A Nanobody on the Strand Face of a Single-Stranded DNA-Binding Protein

The surface covered by this binder was a face of β-strands with neighbouring loops, where acidic and basic side chains alternated with exposed aromatic rings. It belonged to a bacterial single-stranded DNA-binding protein, which coats and protects unpaired DNA. The structures and the binding outcomes described here were all computed; none was measured, and whether any design really binds is unknown.

Target sequence: MARTLNKVMLIGNVGRDPEIRYTPSGVPVASIRLATNEYSRDSEGQLQEYTEWHSIVAWRQLAEMAERLIQQGTKLYVEGRIRSRSYEDSSGTKRTSYEIIADSIIVLSGRKDATAPGEQASDSAEESTGGDVPF

Starting nanobody sequence: QVQLVESGGGLVRPGGSLRLSCAASGSTSGISDMGWYRQAPGKQRELVARIFTNRGPRYADSVKGRFTISRDNAKNAVYLQMNSLKPEDTAVYYCNAGFWEQPTVDYWGQGTQVTVSS

Folding the sequences together gives this model.
């Protein structure tokens, strides 16, 4: 068998409520936008914050869990595998999307069904993030 | 590969009605759902209604009972009947189509303005 590894592990915050879709046979799939933040110094030594957006795909039971428990601001641990896919946009231009197919998702904070809001507020940062989330 | 064209927006008095239309063209066979989102100035784009090919419609709480989404499979079209319109419904309304095979890729129309004012 081939000796290869395709593994992604992320901790980040969800940028908007998950989108749930269904196959023709009714199998659920969820699309989740996850933000990770990094800090680096620019050529002048200034500390810069960089946000990377990740597209997470969750199938079946993970999709159902996402619908119940994940919302904008939820903090997640995600592990899975990266997959690139080609598509044509509405203007006919070929594009590549990079998706992380989730194998495991652990909700770390900010659960949709939580009734103890103090932890949600402190982990989610600012409410302005919704307008900046790439669709 | 998919293009969405909206129509039916306009100016209406509070309590009035409008019907939005959206037609999909191109490679439409993989569409799992179509729907409407709206965006008022300075606000986030929000879901209004979605309809799935194999499930019933879903609505935002703010429009339940007033708006009805429907689909015409022969025309690959989706419609939003908006009744009892309120000033807070004023926004640009966008048609959206999603695919189960590429759930992270959405297609959007260019939007149609709906204005509800005295």
């Amino acid at each position: 068998m081939a000796r290869t590894l395709n593994k992604v592990m992320l901790i980040g915050n969800v940028g908007r409520d998950p989108e749930i879709r269904y196959t023709p046979s009714g199998v659920p799939v969820a699309s989740i936008r996850l933000a990770t933040n990094e800090y680096s110094r620019d050529s002048e030594g200034q500390l810069q914050e960089y946000t990377e957006w990740h597209s997470i795909v969750a199938w079946r039971q993970l999709a159902e869990m996402a619908e119940r428990l994940i919302q904008q601001g939820t903090k997640l641990y995600v592990e899975g595998r990266i997959r690139s896919r080609s598509y044509e946009d509405s203007s006919g231009t070929k594009r590549t999307s990079y998706e992380i197919i989730a194998d495991s998702i652990i909700v770390l904070s900010g659960r949709k069904d939580a009734t103890a809001p103090g932890e949600q507020a402190s982990d989610s940062a600012e409410e302005s993030t919704g307008g900046d989330v790439p669709f | 590969q998919v293009q969405l064209v909206e129509s039916g927006g306009g100016l209406v008095r509070p309590g009035g009605s409008l019907r939005l239309s959206c037609a999909a063209s191109g490679s439409t066979s993989g569409i799992s759902d179509m729907g409407w989102y709206r965006q008022a100035p300075g606000k986030q784009r929000e879901l209004v209604a979605r309809i799935f090919t194999n499930r019933g419609p879903r609505y935002a709480d703010s429009v339940k009972g007033r708006f009805t989404i429907s689909r015409d499979n022969a025309k690959n079209a989706v419609y939003l009947q908006m009744n009892s319109l309120k000033p807070e419904d004023t926004a640009v309304y966008y048609c959206n189509a999603g695919f189960w095979e590429q759930p992270t890729v959405d297609y959007w129309g260019q939007g149609t303005q709906v204005t509800v004012s005295s």

Residues were numbered sequentially along each chain, not by an antibody scheme. On the target, Glu19, Arg21, Arg85 and Glu99 supplied charge, while Tyr22, Trp59 and Tyr87 offered rings. In the binder's CDR1, Asp33 formed a salt bridge with target Arg21. In CDR2, Arg50 paired with Glu19 and hydrogen-bonded to the backbone of Ile20, though it also sat near the like charge of Arg21. Phe52 and Arg55 lay against Tyr22, the Asn54 side chain reached the backbone of Thr23 and Pro24, and Arg58 paired with Glu67. In CDR3, Trp100 covered Tyr22, Thr23, Pro24 and Trp59, and Pro103 nestled against Val29 and Val57. This design was the first parent. Each variant below was compared with the parent of its moment, and a variant became the new parent only where the text says so.

1. Should the binder carry T104I, its affinity for the target was predicted to hold steady, and the parent was kept. Thr104, in CDR3, had touched target Ser55 and Glu99 and hydrogen-bonded to Glu99. Ile104 gave up that bond but touched Ser97 as well. The added nonpolar contact perhaps offset the lost polar one. Elsewhere, Arg50 no longer paired with Glu19.

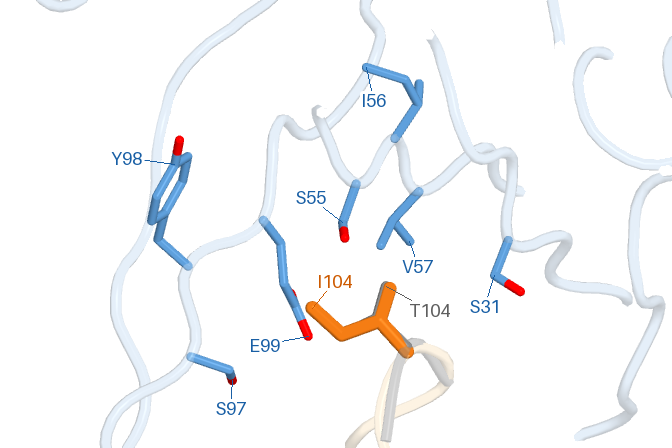
Close-up of T104I, with the old side chain in gray, the new one in orange and target residues, including Ser55, Ser97 and Glu99, in blue. These views use one predicted model apiece and draw its polar contacts as dashes; a bond that most other predictions lack is treated as absent in the text.

2. If F99Y and Q102Y were applied to the binder together, binding was predicted to go up, and the double variant became the new parent. Both residues sat in CDR3. Residue 99 touched target Arg21 only faintly, before and after. Gln102 had rested on Arg85 and hydrogen-bonded to the backbone of Ser86; Tyr102 exchanged that bond for contact with both Arg85 and Tyr87. The larger aromatic surface at 102 may have helped, but the two mutations were not separated.

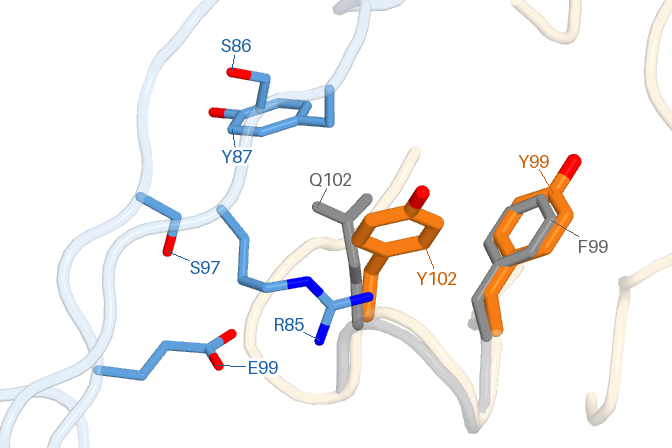
Close-up of Q102Y and F99Y, with target residues Arg85, Ser86, Tyr87, Ser97 and Glu99.

3. With Y99H in place, binding was predicted to fall, and the parent stayed. The CDR3 side chain still only grazed target Arg21, so its own contacts did not explain the result. The modelled losses lay elsewhere: Asp33 no longer lay against Arg21, and Asn54 and Arg55 lost their hydrogen bonds to the backbone of Thr23 and Gly26.

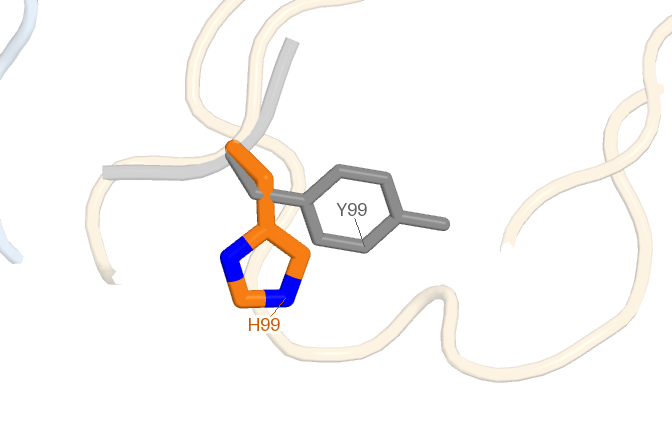
Close-up of Y99H, where no target residue was close enough to be drawn.

4. Affinity annotation for D33N with W100F, as computed: decline from the parent, which was retained. In CDR1, Asp33 had formed a salt bridge with target Arg21; neutral Asn33 only skimmed it. In CDR3, Trp100 had covered Tyr22, Thr23, Pro24 and Trp59, whereas the smaller Phe100 reached only Thr23 and Pro24. Lost charge pairing, lost aromatic surface or both could account for the decline; this variant could not say which.

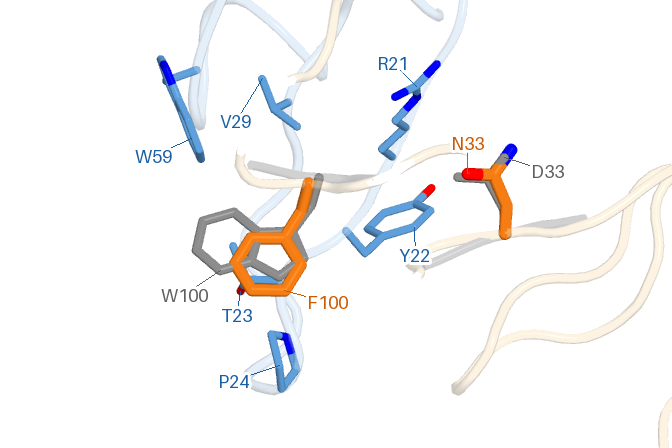
Close-up of W100F and D33N, with target residues Arg21, Tyr22, Thr23, Pro24, Val29 and Trp59.

5. Scored F52Y. Predicted verdict: neutral, so the parent was unchanged. Phe52, in CDR2, had lain against target Tyr22. Tyr52 kept that contact and added a hydrogen bond to the backbone of Ile20, but the salt bridge between the binder's Arg58 and target Glu67 disappeared from the model. The gain and the loss may have cancelled.

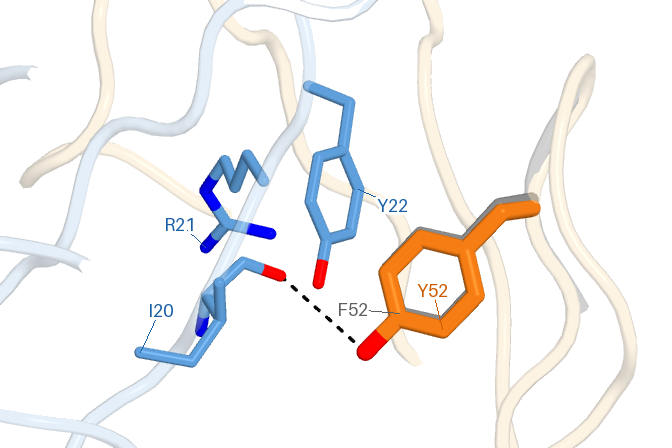
Close-up of F52Y, with target residues Ile20, Arg21 and Tyr22.

6. Should the binder carry Y99D, its affinity for the target was predicted to fall sharply, and the parent stayed. The new CDR3 side chain had the same faint contact with target Arg21 as the old. An acid near an arginine would ordinarily be welcome, so local charge did not explain the outcome. Away from the mutation, Asp33 lost its packing against Arg21 and Tyr37 its hydrogen bond to Glu19.

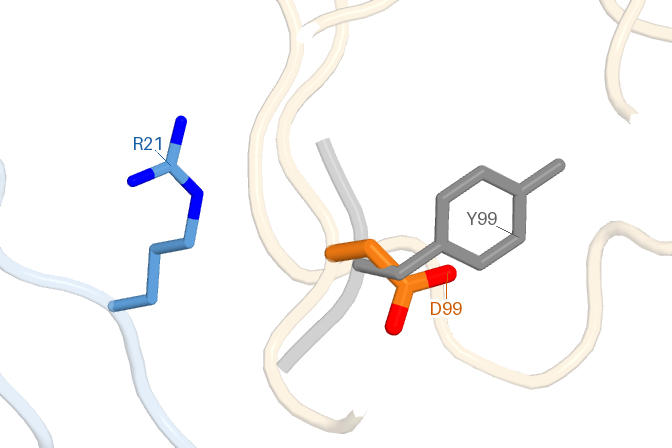
Close-up of Y99D, with target residue Arg21.

7. If N54G was applied to the binder, binding was predicted to go down, and the parent was kept. The side chain of Asn54, in CDR2, had hydrogen-bonded to the backbone of target Thr23. Glycine has no side chain to make such a bond, and Gly54 held no lasting contact with the target. That missing bond was the likeliest reason.

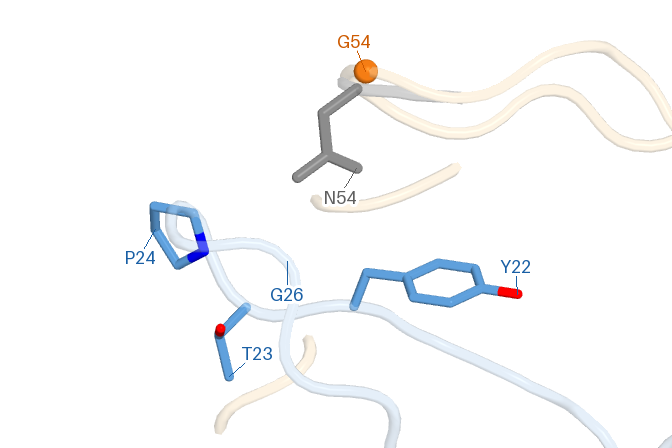
Close-up of N54G, with target residues Tyr22, Thr23, Pro24 and Gly26.

8. With D106N in place, binding was predicted to rise, and this variant became the new parent. Asp106, in CDR3, had formed salt bridges with target Arg16 and Arg21. Asn106 gave those up and hydrogen-bonded to both Glu19 and Arg21. A neutral amide can pair with acidic and basic partners alike, which may have suited this mixed patch better than a negative charge close to Glu19.

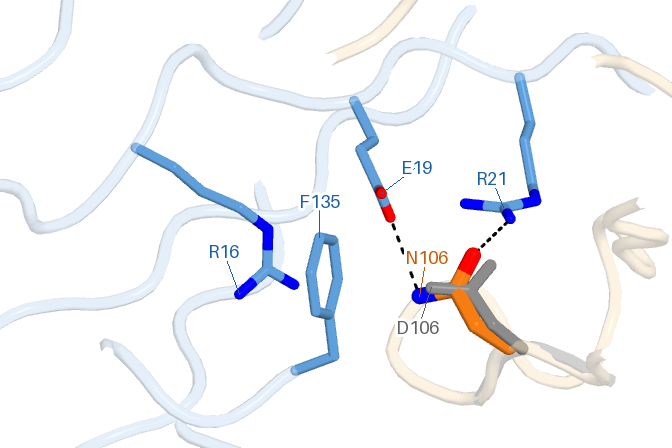
Close-up of D106N, with target residues Arg16, Glu19, Arg21 and Phe135.

9. Affinity annotation for P103Y, as computed: steep decline from the parent, which was retained. Pro103, in CDR3, had lain against target Val29 and Val57, while its backbone hydrogen-bonded to Arg21 and Ser31. The model could not place Tyr103 reliably, so its contacts could not be read. The much larger side chain may simply not have fitted.

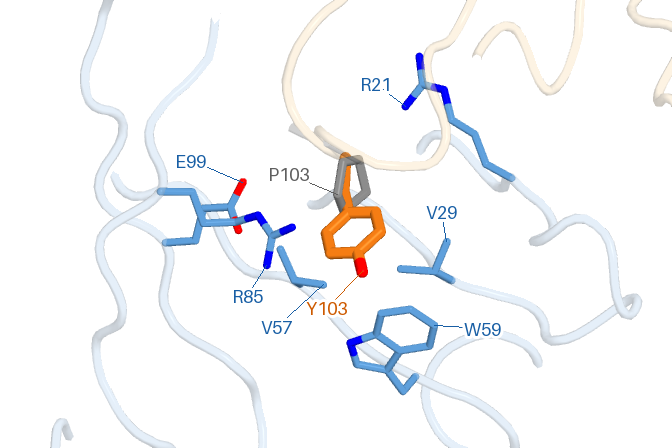
Close-up of P103Y, with target residues Arg21, Val29, Val57, Trp59, Arg85 and Glu99.

10. Scored Y99H, now on the parent carrying Asn106. Predicted verdict: loss, and the parent stayed. As before, residue 99 made only glancing contact with target Arg21. Binder Gln3 gained contact with Ser90, but Asp33 lost its packing against Arg21, and Tyr37 its hydrogen bond to Glu19 and its contact with Phe135. The direct contacts again left the preference for tyrosine unexplained.

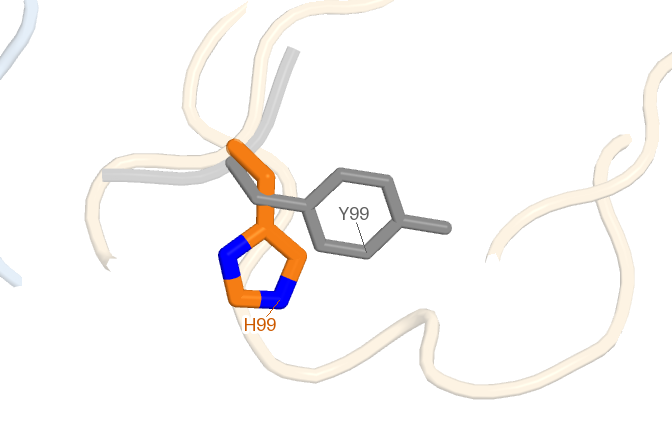
Close-up of Y99H on the later parent, where no target residue was close enough to be drawn.

11. Should the binder carry P103L, its affinity for the target was predicted to fall sharply, and the parent was kept. Leu103 touched more of the target than Pro103 had, meeting Arg21, Val29, Ser31 and Val57, but its backbone now bonded to Glu99 instead of Arg21 and Ser31. Tyr102 also lost Tyr87, and Arg50 its bond to the Ile20 backbone. The bulkier side chain may have disturbed its neighbours.

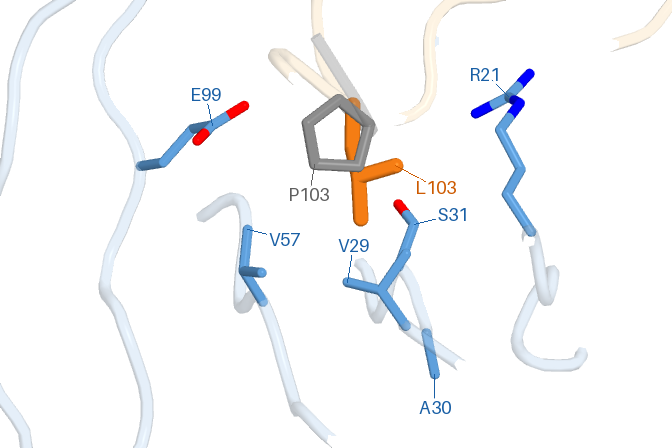
Close-up of P103L, with target residues Arg21, Val29, Ala30, Ser31, Val57 and Glu99.

12. If F52L and Y107L were applied together, binding was predicted to go down steeply, and the parent stayed. In CDR2, Phe52 had lain against target Tyr22; Leu52 only brushed Ile20. In CDR3, Tyr107 had touched Asp89 and Ser90, and its side chain had hydrogen-bonded to the backbone of Glu88; Leu107 kept no steady contact. Both losses plausibly mattered, but their shares were unknown.

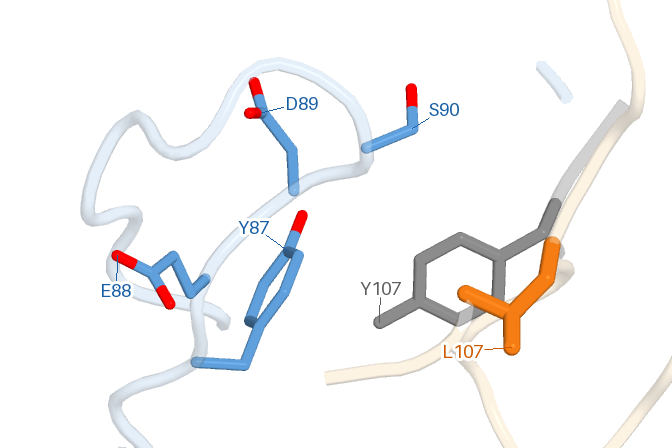
Close-up of Y107L, with target residues Tyr87, Glu88, Asp89 and Ser90.

13. With N96M in place, binding was predicted to rise, and this variant became the new parent. Residue 96, near the start of CDR3, touched target Arg21 only marginally, whether asparagine or methionine. Elsewhere, Tyr37 lost contact with Phe135 and Thr104 its hydrogen bond to Ser97. The contacts therefore gave no reason for the gain.

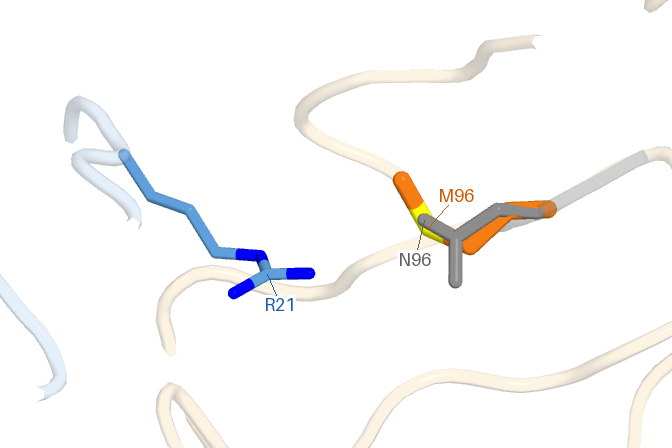
Close-up of N96M, with target residue Arg21.

14. Affinity annotation for R50G, as computed: steep decline from the parent, which was retained. The side chain of Arg50, in CDR2, had hydrogen-bonded to the backbone of target Ile20 despite lying near the like charge of Arg21. Gly50 made no steady contact, and Phe52 also came away from Tyr22. The lost bond seemingly outweighed any relief from charge repulsion.

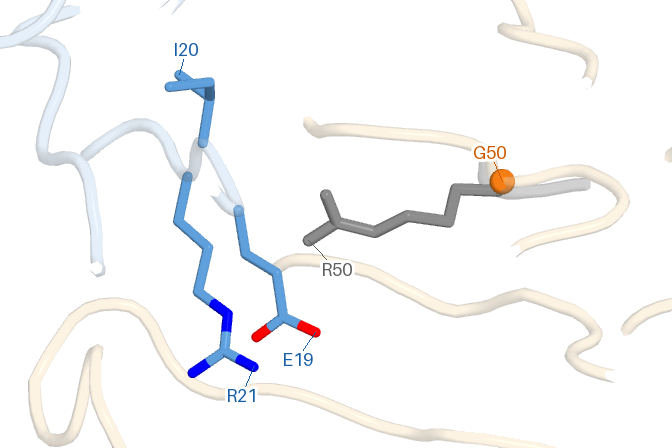
Close-up of R50G, with target residues Glu19, Ile20 and Arg21.

15. Scored R50I with Y99S. Predicted verdict: loss, and the parent stayed. Ile50, in CDR2, cannot make the side-chain hydrogen bond that Arg50 had made to the Ile20 backbone, and it held no steady contact with the target. Ser99, in CDR3, grazed Arg21 much as Tyr99 had. The missing bond was a plausible cause, though the contribution of Y99S was not isolated.

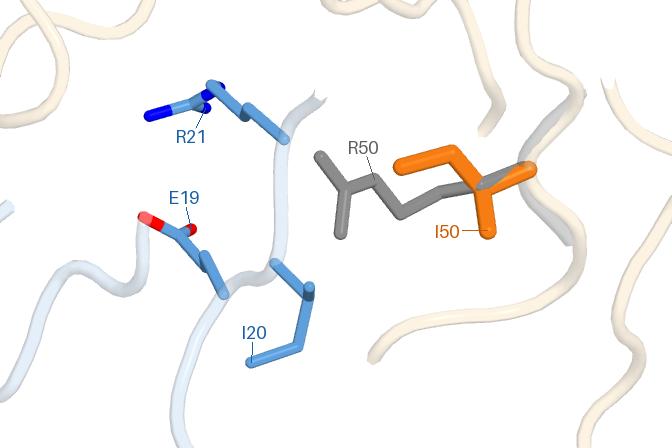
Close-up of R50I, with target residues Glu19, Ile20 and Arg21.

16. Should the binder carry P103L and T104Q, its affinity for the target was predicted to fall sharply, and the parent was kept. Both mutations lay in CDR3. Leu103 touched target Arg21, Val29, Ser31 and Val57 but lost the backbone bond to Arg21. Gln104 kept the contacts with Ser55 and Glu99 and hydrogen-bonded to both. P103L alone had already been predicted to be strongly harmful, so the effect of T104Q remained unclear.

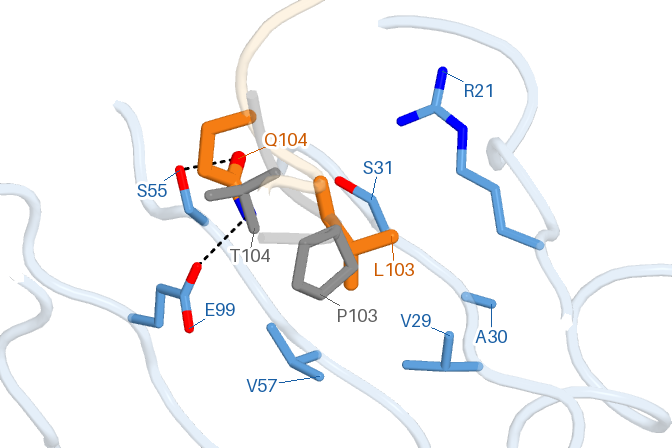
Close-up of T104Q and P103L, with target residues Arg21, Val29, Ala30, Ser31, Ser55, Val57 and Glu99.

17. If W100P was applied to the binder, binding was predicted to go down, and the parent stayed. Trp100, in CDR3, had spread over target Tyr22, Thr23, Pro24 and Trp59. Pro100 reached only Tyr22 and Thr23, and Asn54 lost its bond to the Thr23 backbone. The loss of a broad aromatic surface probably contributed.

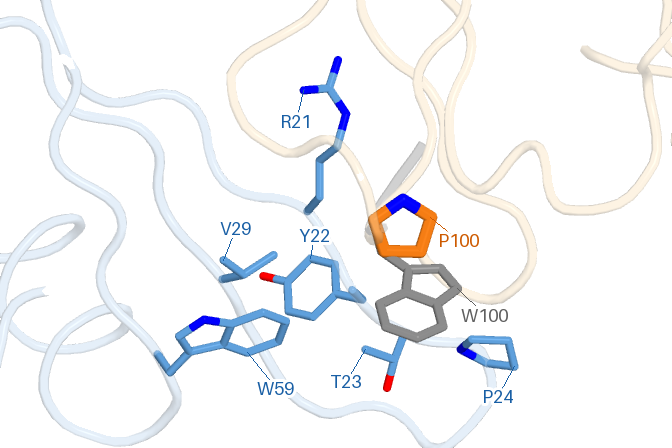
Close-up of W100P, with target residues Arg21, Tyr22, Thr23, Pro24, Val29 and Trp59.

18. With R50Y and P103Y in place, binding was predicted to fall steeply, and the parent was retained. Arg50 had bonded to the Ile20 backbone, and Pro103 had lain against target Val29 and Val57. Neither new tyrosine was placed reliably by the model. Excess bulk at 103 was a plausible cause, since P103Y alone had fared as badly, but the share owed to R50Y was not resolved.

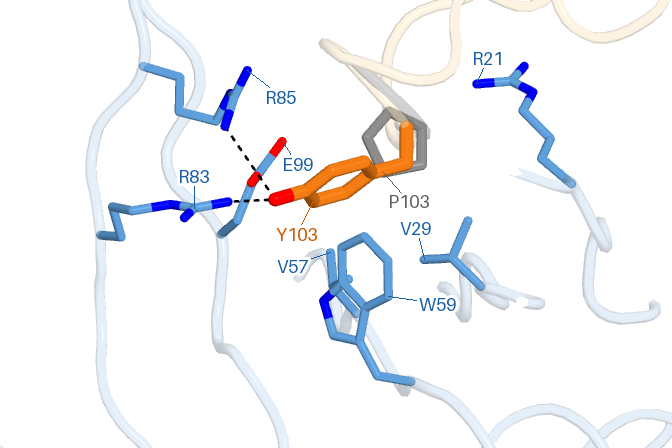
Close-up of P103Y, with target residues Arg21, Val29, Val57, Trp59, Arg83, Arg85 and Glu99.

The overall best was therefore the parent carrying F99Y, Q102Y, D106N and N96M, predicted to bind far better than the starting nanobody.

Final design: QVQLVESGGGLVRPGGSLRLSCAASGSTSGISDMGWYRQAPGKQRELVARIFTNRGPRYADSVKGRFTISRDNAKNAVYLQMNSLKPEDTAVYYCMAGYWEYPTVNYWGQGTQVTVSS

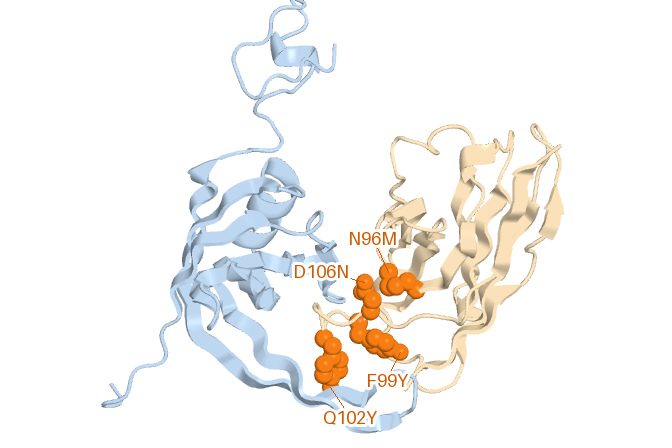
The whole final complex, with the target in pale blue, the binder in pale orange and the side chains that differ from the start as orange spheres.

What the predictions favored for this target was a CDR3 laid across the strands, supported by polar contacts from CDR1 and CDR2. Position 100 called for a broad aromatic side chain: tryptophan covered Tyr22 and Trp59, and proline did worse, as did phenylalanine when paired with D33N. Position 103 called for compact proline against Val29 and Val57; every variant with leucine or tyrosine there fell far behind.

Position 50 favored arginine, whose side chain reached the Ile20 backbone. Glycine was strongly disfavored, and isoleucine and tyrosine appeared only in losing pairs. Position 54 favored asparagine over glycine, for its bond to the Thr23 backbone. Position 106, between Glu19 and Arg21, favored a neutral amide over an acid.

Other lessons were less certain. Tyrosine at 99 was preferred to histidine and aspartate, for reasons the contacts did not show, and methionine at 96 was likewise favored without explanation. Tyrosine at 102 suited Arg85 and Tyr87 but was tested only alongside F99Y. Position 52 tolerated phenylalanine or tyrosine against Tyr22; leucine there, and leucine at 107 in place of a tyrosine bonded to the Glu88 backbone, failed only as a pair. Asp33 matched the charge of Arg21, though its replacement was never tested alone. Position 104 accepted threonine or isoleucine.

The changes to avoid, on these predictions, were bulk at 103, loss of the arginine at 50, and shrinking the aromatic surface at 100.